A tyrosine on a strand of the target, endoribonuclease YbeY from Alcaligenaceae, stands out at this site, with a cluster of binder side chains gathered around it. The binder is a 69-residue minibinder with two helices. Every structure and every effect on binding described here is computed rather than measured.

Target sequence: MTMTNQSANHQPSFAAKQLSFNLQNASDSFVLQDDLSAEALEQVVLSTIQTVQSLYHSEFEQAEINLRIVDLEEARQLNHQYRHKDYATNVLTFEYGVDSAHTLSADIVICAAVVAQEALAQGKSLSHHFTHLLVHGTLHALGFDHLEETEAEEMEGLEIEILAGFTIKNPYL

Starting binder: QPPEYGVGAYPPETPEEQALVDEYKVVYAEFKQAQEDNEDKSREELFEILDPYWDKMRGIEGDLFELMQ

In silico complex, binder last:
């Protein structure tokens, strides 16, 4: 493999070695394979960081992202603890910010059963919907939000661009 | 009930919704300051420091989600 200008010269991208991606599959029903293999999920997170850094000034040089895939009971307990609601939600993000070593860190929790139910209801494959929610959770980890229309439009635009790179149609149309 | 992260953004339409958005912005600013003030802390220390902010922000998000149904 050559050291191409894709990796070094004309598009200074956040490199895979700058990302520490730690995956815990705590779901009995979720299978890490194909488009949802551990390697594929890491690429989704990496691509999200790369896209954001290509468009925005970044204060971090490294990232540590933990993904925990859970079942309904743990998702419900977390949602009860933090959002004070007694139901499982699809994704929760816990952003720690950037430390003095310029490392951004966050924990992302995705409930496999909720994502599967939503994918079915929306006529999406599990792979496409899970990938969308992982992009979404990673953007929250990077400091994006969607409580106001302008913020939502910016965040949705990033999601559309990143997902297009995985051949996933715009989830907002 | 649709999950928060599986639903698009909801602009506030009522004074109650706007009040929650305004509160969230205040808490978020304090949260960002807490992150900044504790850049030298370990992840475990940061978890304890940031936990009350996550609790409050996620609680506000949950309340907004219910109101906007």
């Amino acid at each position: 493999m050559t050291m191409t200008n894709q990796s070094a010269n004309h598009q200074p991208s956040f490199a895979a070695k700058q990302l520490s991606f730690n995956l815990q599959n705590a779901s009995d029903s979720f299978v890490l394979q194909d488009d949802l293999s551990a390697e594929a999920l890491e690429q989704v997170v990496l691509s999200t960081i790369q896209t954001v850094q290509s468009l925005y000034h970044s204060e971090f040089e490294q990232a540590e992202i933990n993904l925990r895939i859970v079942d309904l009971e743990e998702a419900r307990q977390l949602n009860h603890q933090y959002r004070h609601k007694d139901y499982a939600t699809n994704v929760l993000t816990f952003e720690y910010g950037v430390d003095s070593a310029h490392t951004l860190s966050a924990d992302i929790v995705i409930c496999a059963a909720v994502v599967a139910q939503e994918a079915l209801a929306q006529g999406k494959s599990l792979s496409h919907h899970f990938t969308h929610l992982l992009v979404h959770g990673t953007l929250h980890a990077l400091g994006f939000d969607h409580l106001e229309e302008t913020e939502a439009e910016e965040m949705e635009g990033l999601e559309i661009e990143i997902l297009a790179g995985f051949t996933i149609k715009n989830p907002y149309l | 009930q649709p999950p928060e992260y599986g639903v698009g953004a909801y602009p506030p339409e009522t004074p109650e919704e706007q009040a929650l958005v305004d509160e969230y912005k205040v808490v978020y600013a304090e949260f960002k300051q807490a992150q900044e003030d504790n850049e030298d802390k370990s992840r475990e220390e940061l978890f304890e420091i940031l936990d009350p902010y996550w609790d409050k922000m996620r609680g506000i998000e949950g309340d907004l989600f219910e109101l906007m149904q």

That tyrosine is the target's Tyr96. The binder's second helix runs past it and Phe94 toward the target's Tyr82, Arg83 and Lys85. Each candidate is made from the parent, the best design so far, and compared with it.

Is the F31K candidate a poorer binder than the parent?

Result: Yes, it is predicted to bind less well, and the parent stays. Phe31, in the binder's first helix, rests against the target's Glu95. Lysine instead hydrogen-bonds to the Glu95 backbone, with no salt bridge, while the binder's Tyr5 loses contact with the target's Leu92. The new polar contact apparently fails to repay the lost packing.

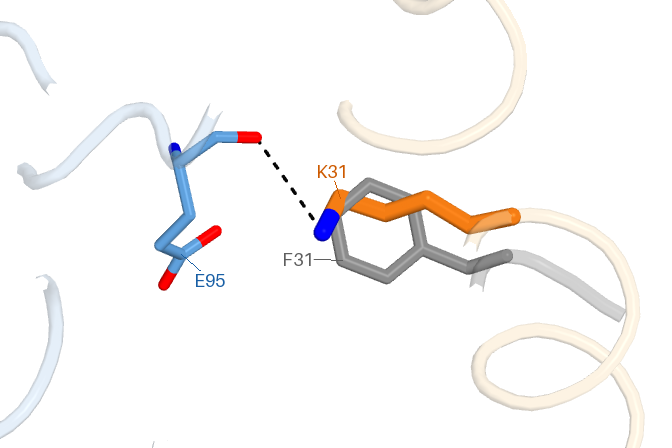
F31K beside the target's Glu95, with the old side chain gray, the new one orange and target residues blue. Only one of the repeated predictions is pictured each time, with dashes for its possible hydrogen bonds; the description keeps to bonds found in a majority of the models.

Is W54L+G62E affinity-enhancing, affinity-reducing or neutral?

Result: Strongly affinity-reducing in the prediction, so neither mutation is kept. In the parent's second helix, Trp54 lies against the target's Tyr82, Phe94, Glu95 and Tyr96 and hydrogen-bonds to the Glu95 backbone, while Gly62 only grazes the target's Arg83 and Lys85. The candidate cannot be placed reliably. Leucine may cover the aromatic patch poorly, but this pair cannot assign blame.

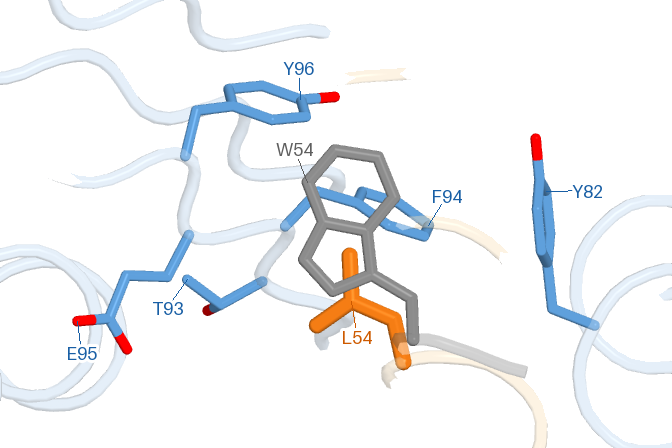
W54L among the target's Tyr82, Phe94, Glu95 and Tyr96.

Should W54Y be avoided?

Result: Yes, predicted binding drops, and tryptophan stays. Tyrosine preserves the hydrogen bond to the target's Glu95 backbone and the contacts with Tyr82 and Phe94, but no longer packs against Glu95 or Tyr96. Reduced coverage of the strand may be the cost when nothing else changes.

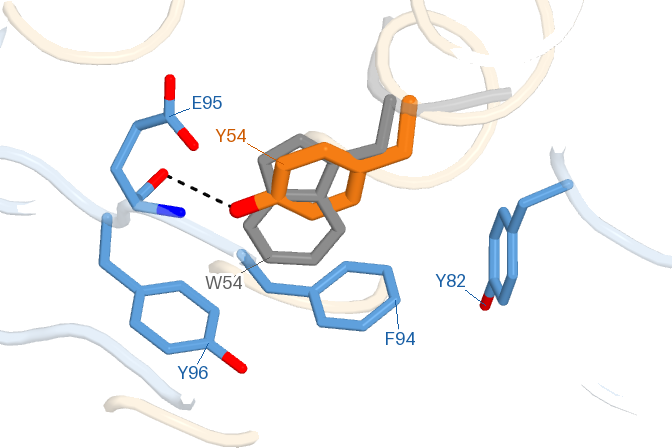
W54Y with the target's Tyr82, Phe94, Glu95 and Tyr96.

Were the binder to carry W54F+R58F, how would it fare against the target?

Result: Likely better than the parent, which it replaces. Phe54 touches the target's Tyr82, Phe94 and Tyr96 without tryptophan's hydrogen bond. One helical turn along, Phe58 gives up arginine's salt bridge to the target's Glu95 and hydrogen bond to the Thr93 backbone, keeps Tyr82 and Arg83, and adds Phe94. The binder's Lys32 now pairs with Glu95. A continuous nonpolar face seems to suit these target rings, though neither mutation can be credited alone.

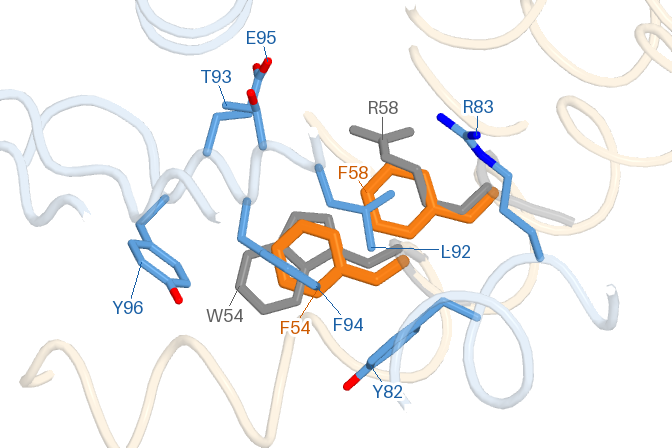
W54F+R58F with the target's Tyr82, Arg83, Phe94, Glu95 and Tyr96.

Is the G62Y+D63I candidate a poorer binder than the parent?

Result: Yes, far poorer by prediction, and it is set aside. In the second helix, a bulky ring replaces Gly62 near the target's Arg83 and Lys85, and isoleucine removes the Asp63 charge that pairs with Lys85. No dependable binding arrangement emerges, so crowding and the missing salt bridge are only possible explanations.

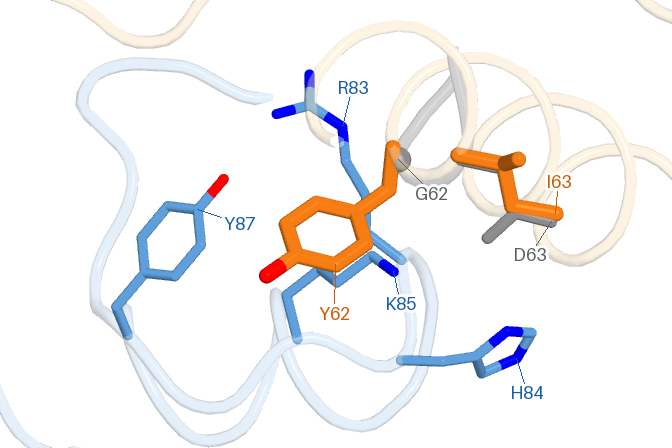
G62Y+D63I laid onto the parent's pose, near the target's Arg83, His84, Lys85 and Tyr87.

How does K25Y+L46A classify: affinity-enhancing, affinity-reducing or neutral?

Result: It is computed to be sharply affinity-reducing, and the parent stands. The binder's first-helix Lys25 forms a salt bridge with the target's Glu148, and its second-helix Leu46 leans on the target's Tyr96. Tyrosine lacks the charge and alanine the reach. Either loss could matter, but the candidate's placement is too uncertain to tell.

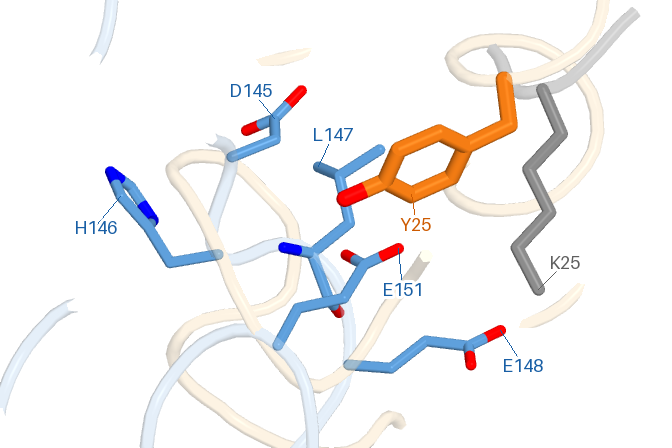
K25Y laid onto the parent's pose, near the target's Asp145, Leu147, Glu148 and Glu151.

Should R43W be avoided?

Result: Yes, modelled binding falls steeply, so arginine stays. Early in the second helix, Arg43 forms salt bridges with the target's Glu64 and Asp107, hydrogen-bonds to the Glu64 backbone and lies against Tyr96. The tryptophan candidate has no trustworthy pose. This acidic patch probably needs a positive partner, which a neutral ring cannot supply.

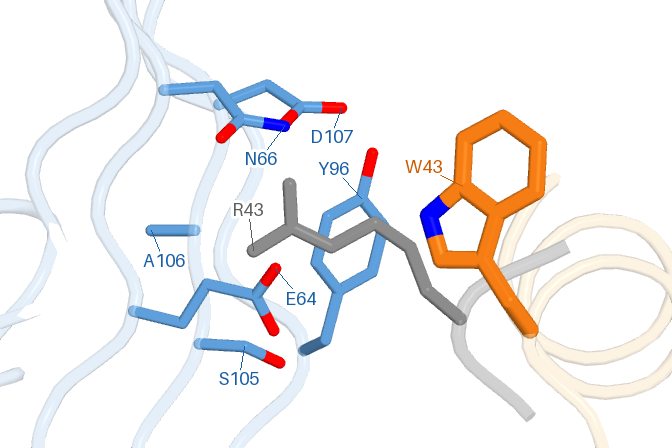
R43W laid onto the parent's pose, with the target's Glu64, Tyr96 and Asp107.

Were the binder to carry P2W+F54M, how would it compare with the parent?

Result: Likely far worse, and both mutations are dropped. Pro2, in the binder's opening loop, rests on the target's Tyr172, whereas tryptophan merely brushes Glu156. Met54 retains the target's Phe94 but loses Tyr82 and Tyr96. A flexible chain may bridge these rings less well than phenylalanine, although the loop mutation could contribute.

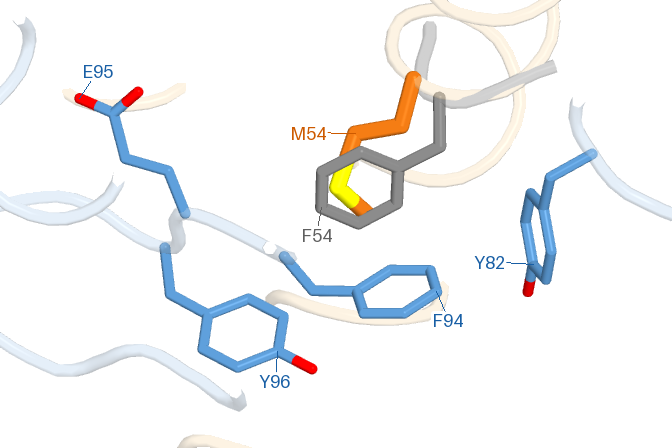
F54M with the target's Tyr82, Phe94, Glu95 and Tyr96.

Does Y5H+F54I make a poorer binder than the parent?

Result: Yes, a much poorer one is predicted, and the parent is retained. Its loop residue Tyr5 contacts the target's His136, while Phe54 spans the aromatic patch. The candidate cannot be positioned with confidence. Losing the ring at position 54 again accompanies a large decline, but again a second mutation clouds the cause.

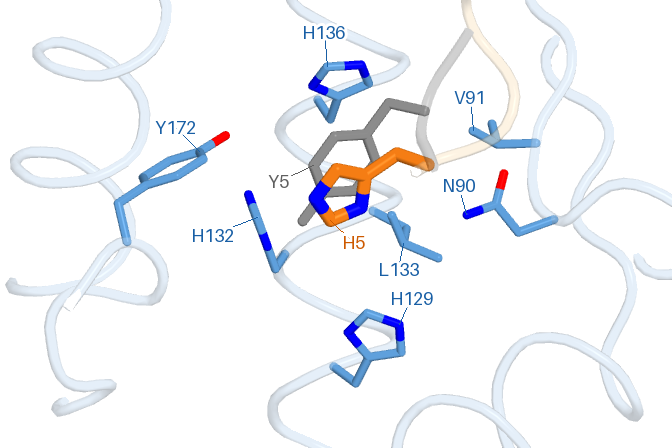
Y5H with the target's Val91, His132, Leu133 and His136.

Is R43W+D51K affinity-enhancing, affinity-reducing or neutral?

Result: Heavily affinity-reducing as modelled, so it is not carried forward. Trp43 only skims the target's Ser105, without arginine's salt bridges to Glu64 and Asp107. In the middle of the second helix, Lys51 lies against the target's Tyr82, to which Asp51 hydrogen-bonds in the parent. R43W alone already fares far worse, and D51K does not rescue it.

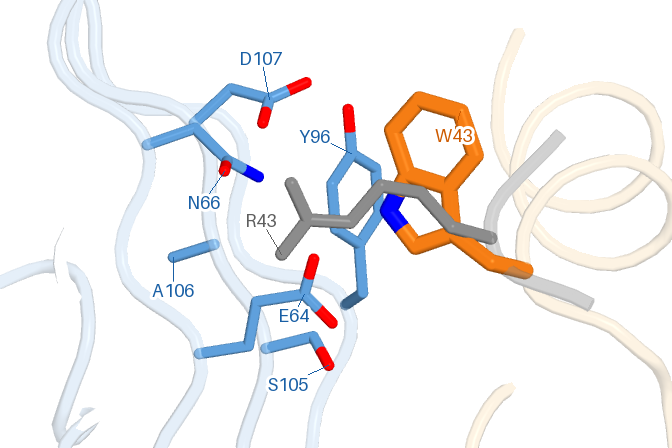
R43W with the target's Glu64, Tyr96, Ser105 and Asp107.

Should F58I+F65Y be avoided?

Result: Yes, binding is expected to drop, and the parent stays. Ile58 touches the same target residues as Phe58: Tyr82, Arg83 and Phe94. Near the second helix's end, Tyr65 loses phenylalanine's faint contact with the target's Tyr87. The binder's Glu61 also loses a salt bridge to Arg83. That may contribute, but contacts at the mutated positions explain little.

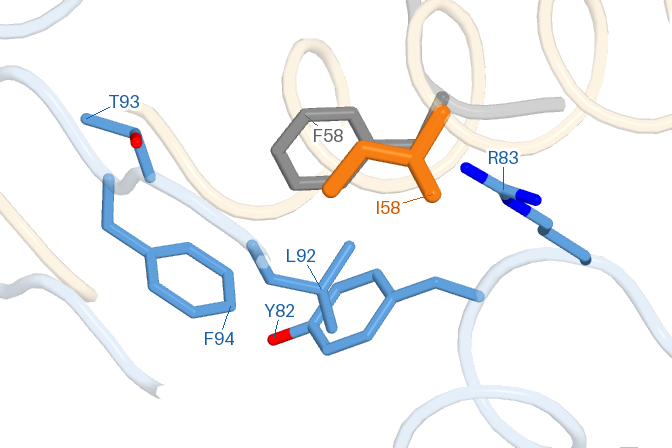
F58I with the target's Tyr82, Arg83, Leu92 and Phe94.

Were the binder to carry E39R, how would it fare?

Result: Likely better, and this candidate becomes the parent. Position 39, in the loop between the binder's helices, keeps its packing against the target's Asp99 and Ser100 and its backbone hydrogen bond with Ser100. Arginine adds a hydrogen bond to the Asp99 backbone, and the binder's Glu4 gains one to the target's Thr89. Replacing a negative charge with a positive one beside an aspartate plausibly helps too.

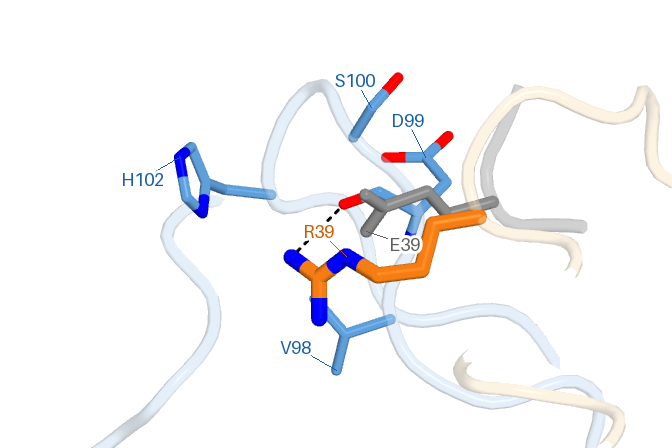
E39R with the target's Val98, Asp99, Ser100 and His102.

Is the G62E candidate a poorer binder than the parent?

Result: No, it is predicted to be about equivalent, and glycine is retained. Glutamate reaches the target's Arg83, Lys85 and Tyr87 and hydrogen-bonds to Tyr87, where glycine makes hardly any contact. However, the binder's Asp63 loses its salt bridge to Lys85, perhaps cancelling the gain. This tolerance points toward W54L as the liability in W54L+G62E, although the parent differs.

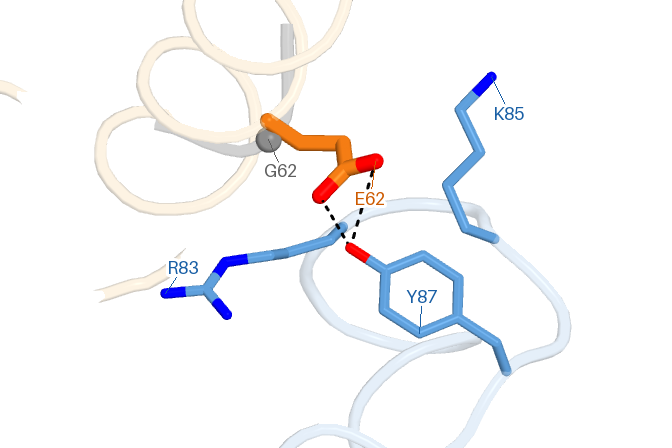
G62E with the target's Arg83, Lys85 and Tyr87.

How does G8L+D55L classify: affinity-enhancing, affinity-reducing or neutral?

Result: Affinity-enhancing by prediction, so both mutations join the parent. In the second helix, Leu55 trades aspartate's hydrogen bond to the target's His84 for packing against Gln81 and Tyr82, and the binder's Asp51 now also packs against Tyr82. In the opening loop, Gly8 grazes the target's His146, Leu147 and Ala152, while Leu8 makes no lasting contact. Better packing around Tyr82 is a plausible explanation, but neither mutation is tested alone.

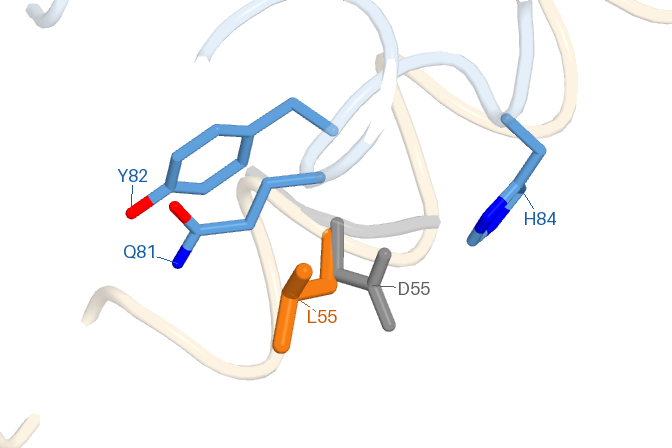
D55L with the target's Gln81, Tyr82 and His84.

Should A9I+D51P be avoided?

Result: Yes, predicted binding drops greatly, and the parent stands. The binder's loop residue Ala9 sits against the target's Ala152, whereas isoleucine scarcely reaches His146. Pro51 loses aspartate's hydrogen bond and packing with the target's Tyr82. The binder shifts, and its Glu4 lets go of the target's Arg83 and Tyr87. Proline, lacking a backbone amide hydrogen, may distort the second helix, though A9I could share responsibility.

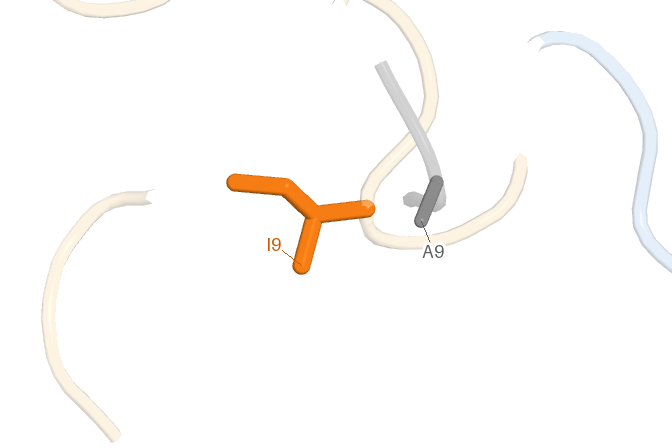
A9I, with the parent laid onto the candidate's pose.

The best design overall carries G8L+E39R+W54F+D55L+F58 in place of arginine (R58F) and is predicted to bind far better than the start, with a confidently modelled interface.

Final binder: QPPEYGVLAYPPETPEEQALVDEYKVVYAEFKQAQEDNRDKSREELFEILDPYFLKMFGIEGDLFELMQ

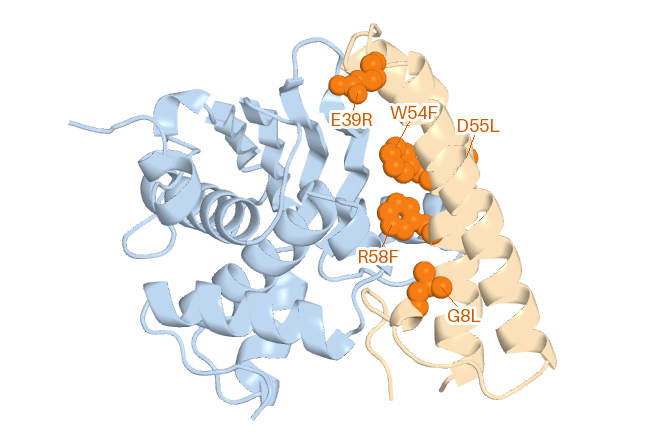
The whole final complex, with the target pale blue, the binder pale orange and side chains that differ from the start as orange spheres.

The predictions favor a nonpolar helical face over the target's Tyr82, Phe94 and Tyr96. The binder's Phe54 and Phe58 form its center, with Leu46, Phe47 and Leu50 against Tyr96, and Leu55 and the hydrogen-bonding Asp51 against Tyr82. From the first helix, Phe31 covers the target's Glu95.

Around this core, they favor complementary charges. The binder's Arg43 pairs with the target's Glu64 and Asp107, and its Arg39 lies beside the target's Asp99 and, in the final design, pairs with Glu59. On the basic side, the binder's Glu4 and Glu61 meet the target's Arg83, and its Asp63 and Glu66 meet the target's Lys85.

The predictions disfavor tryptophan at binder position 43, lysine at 31 and a lone swap of tryptophan for tyrosine at 54. On the evidence of paired mutations only, they also argue against a nonaromatic side chain at 54, proline at 51, shortening Leu46 and removing the charge of Asp63.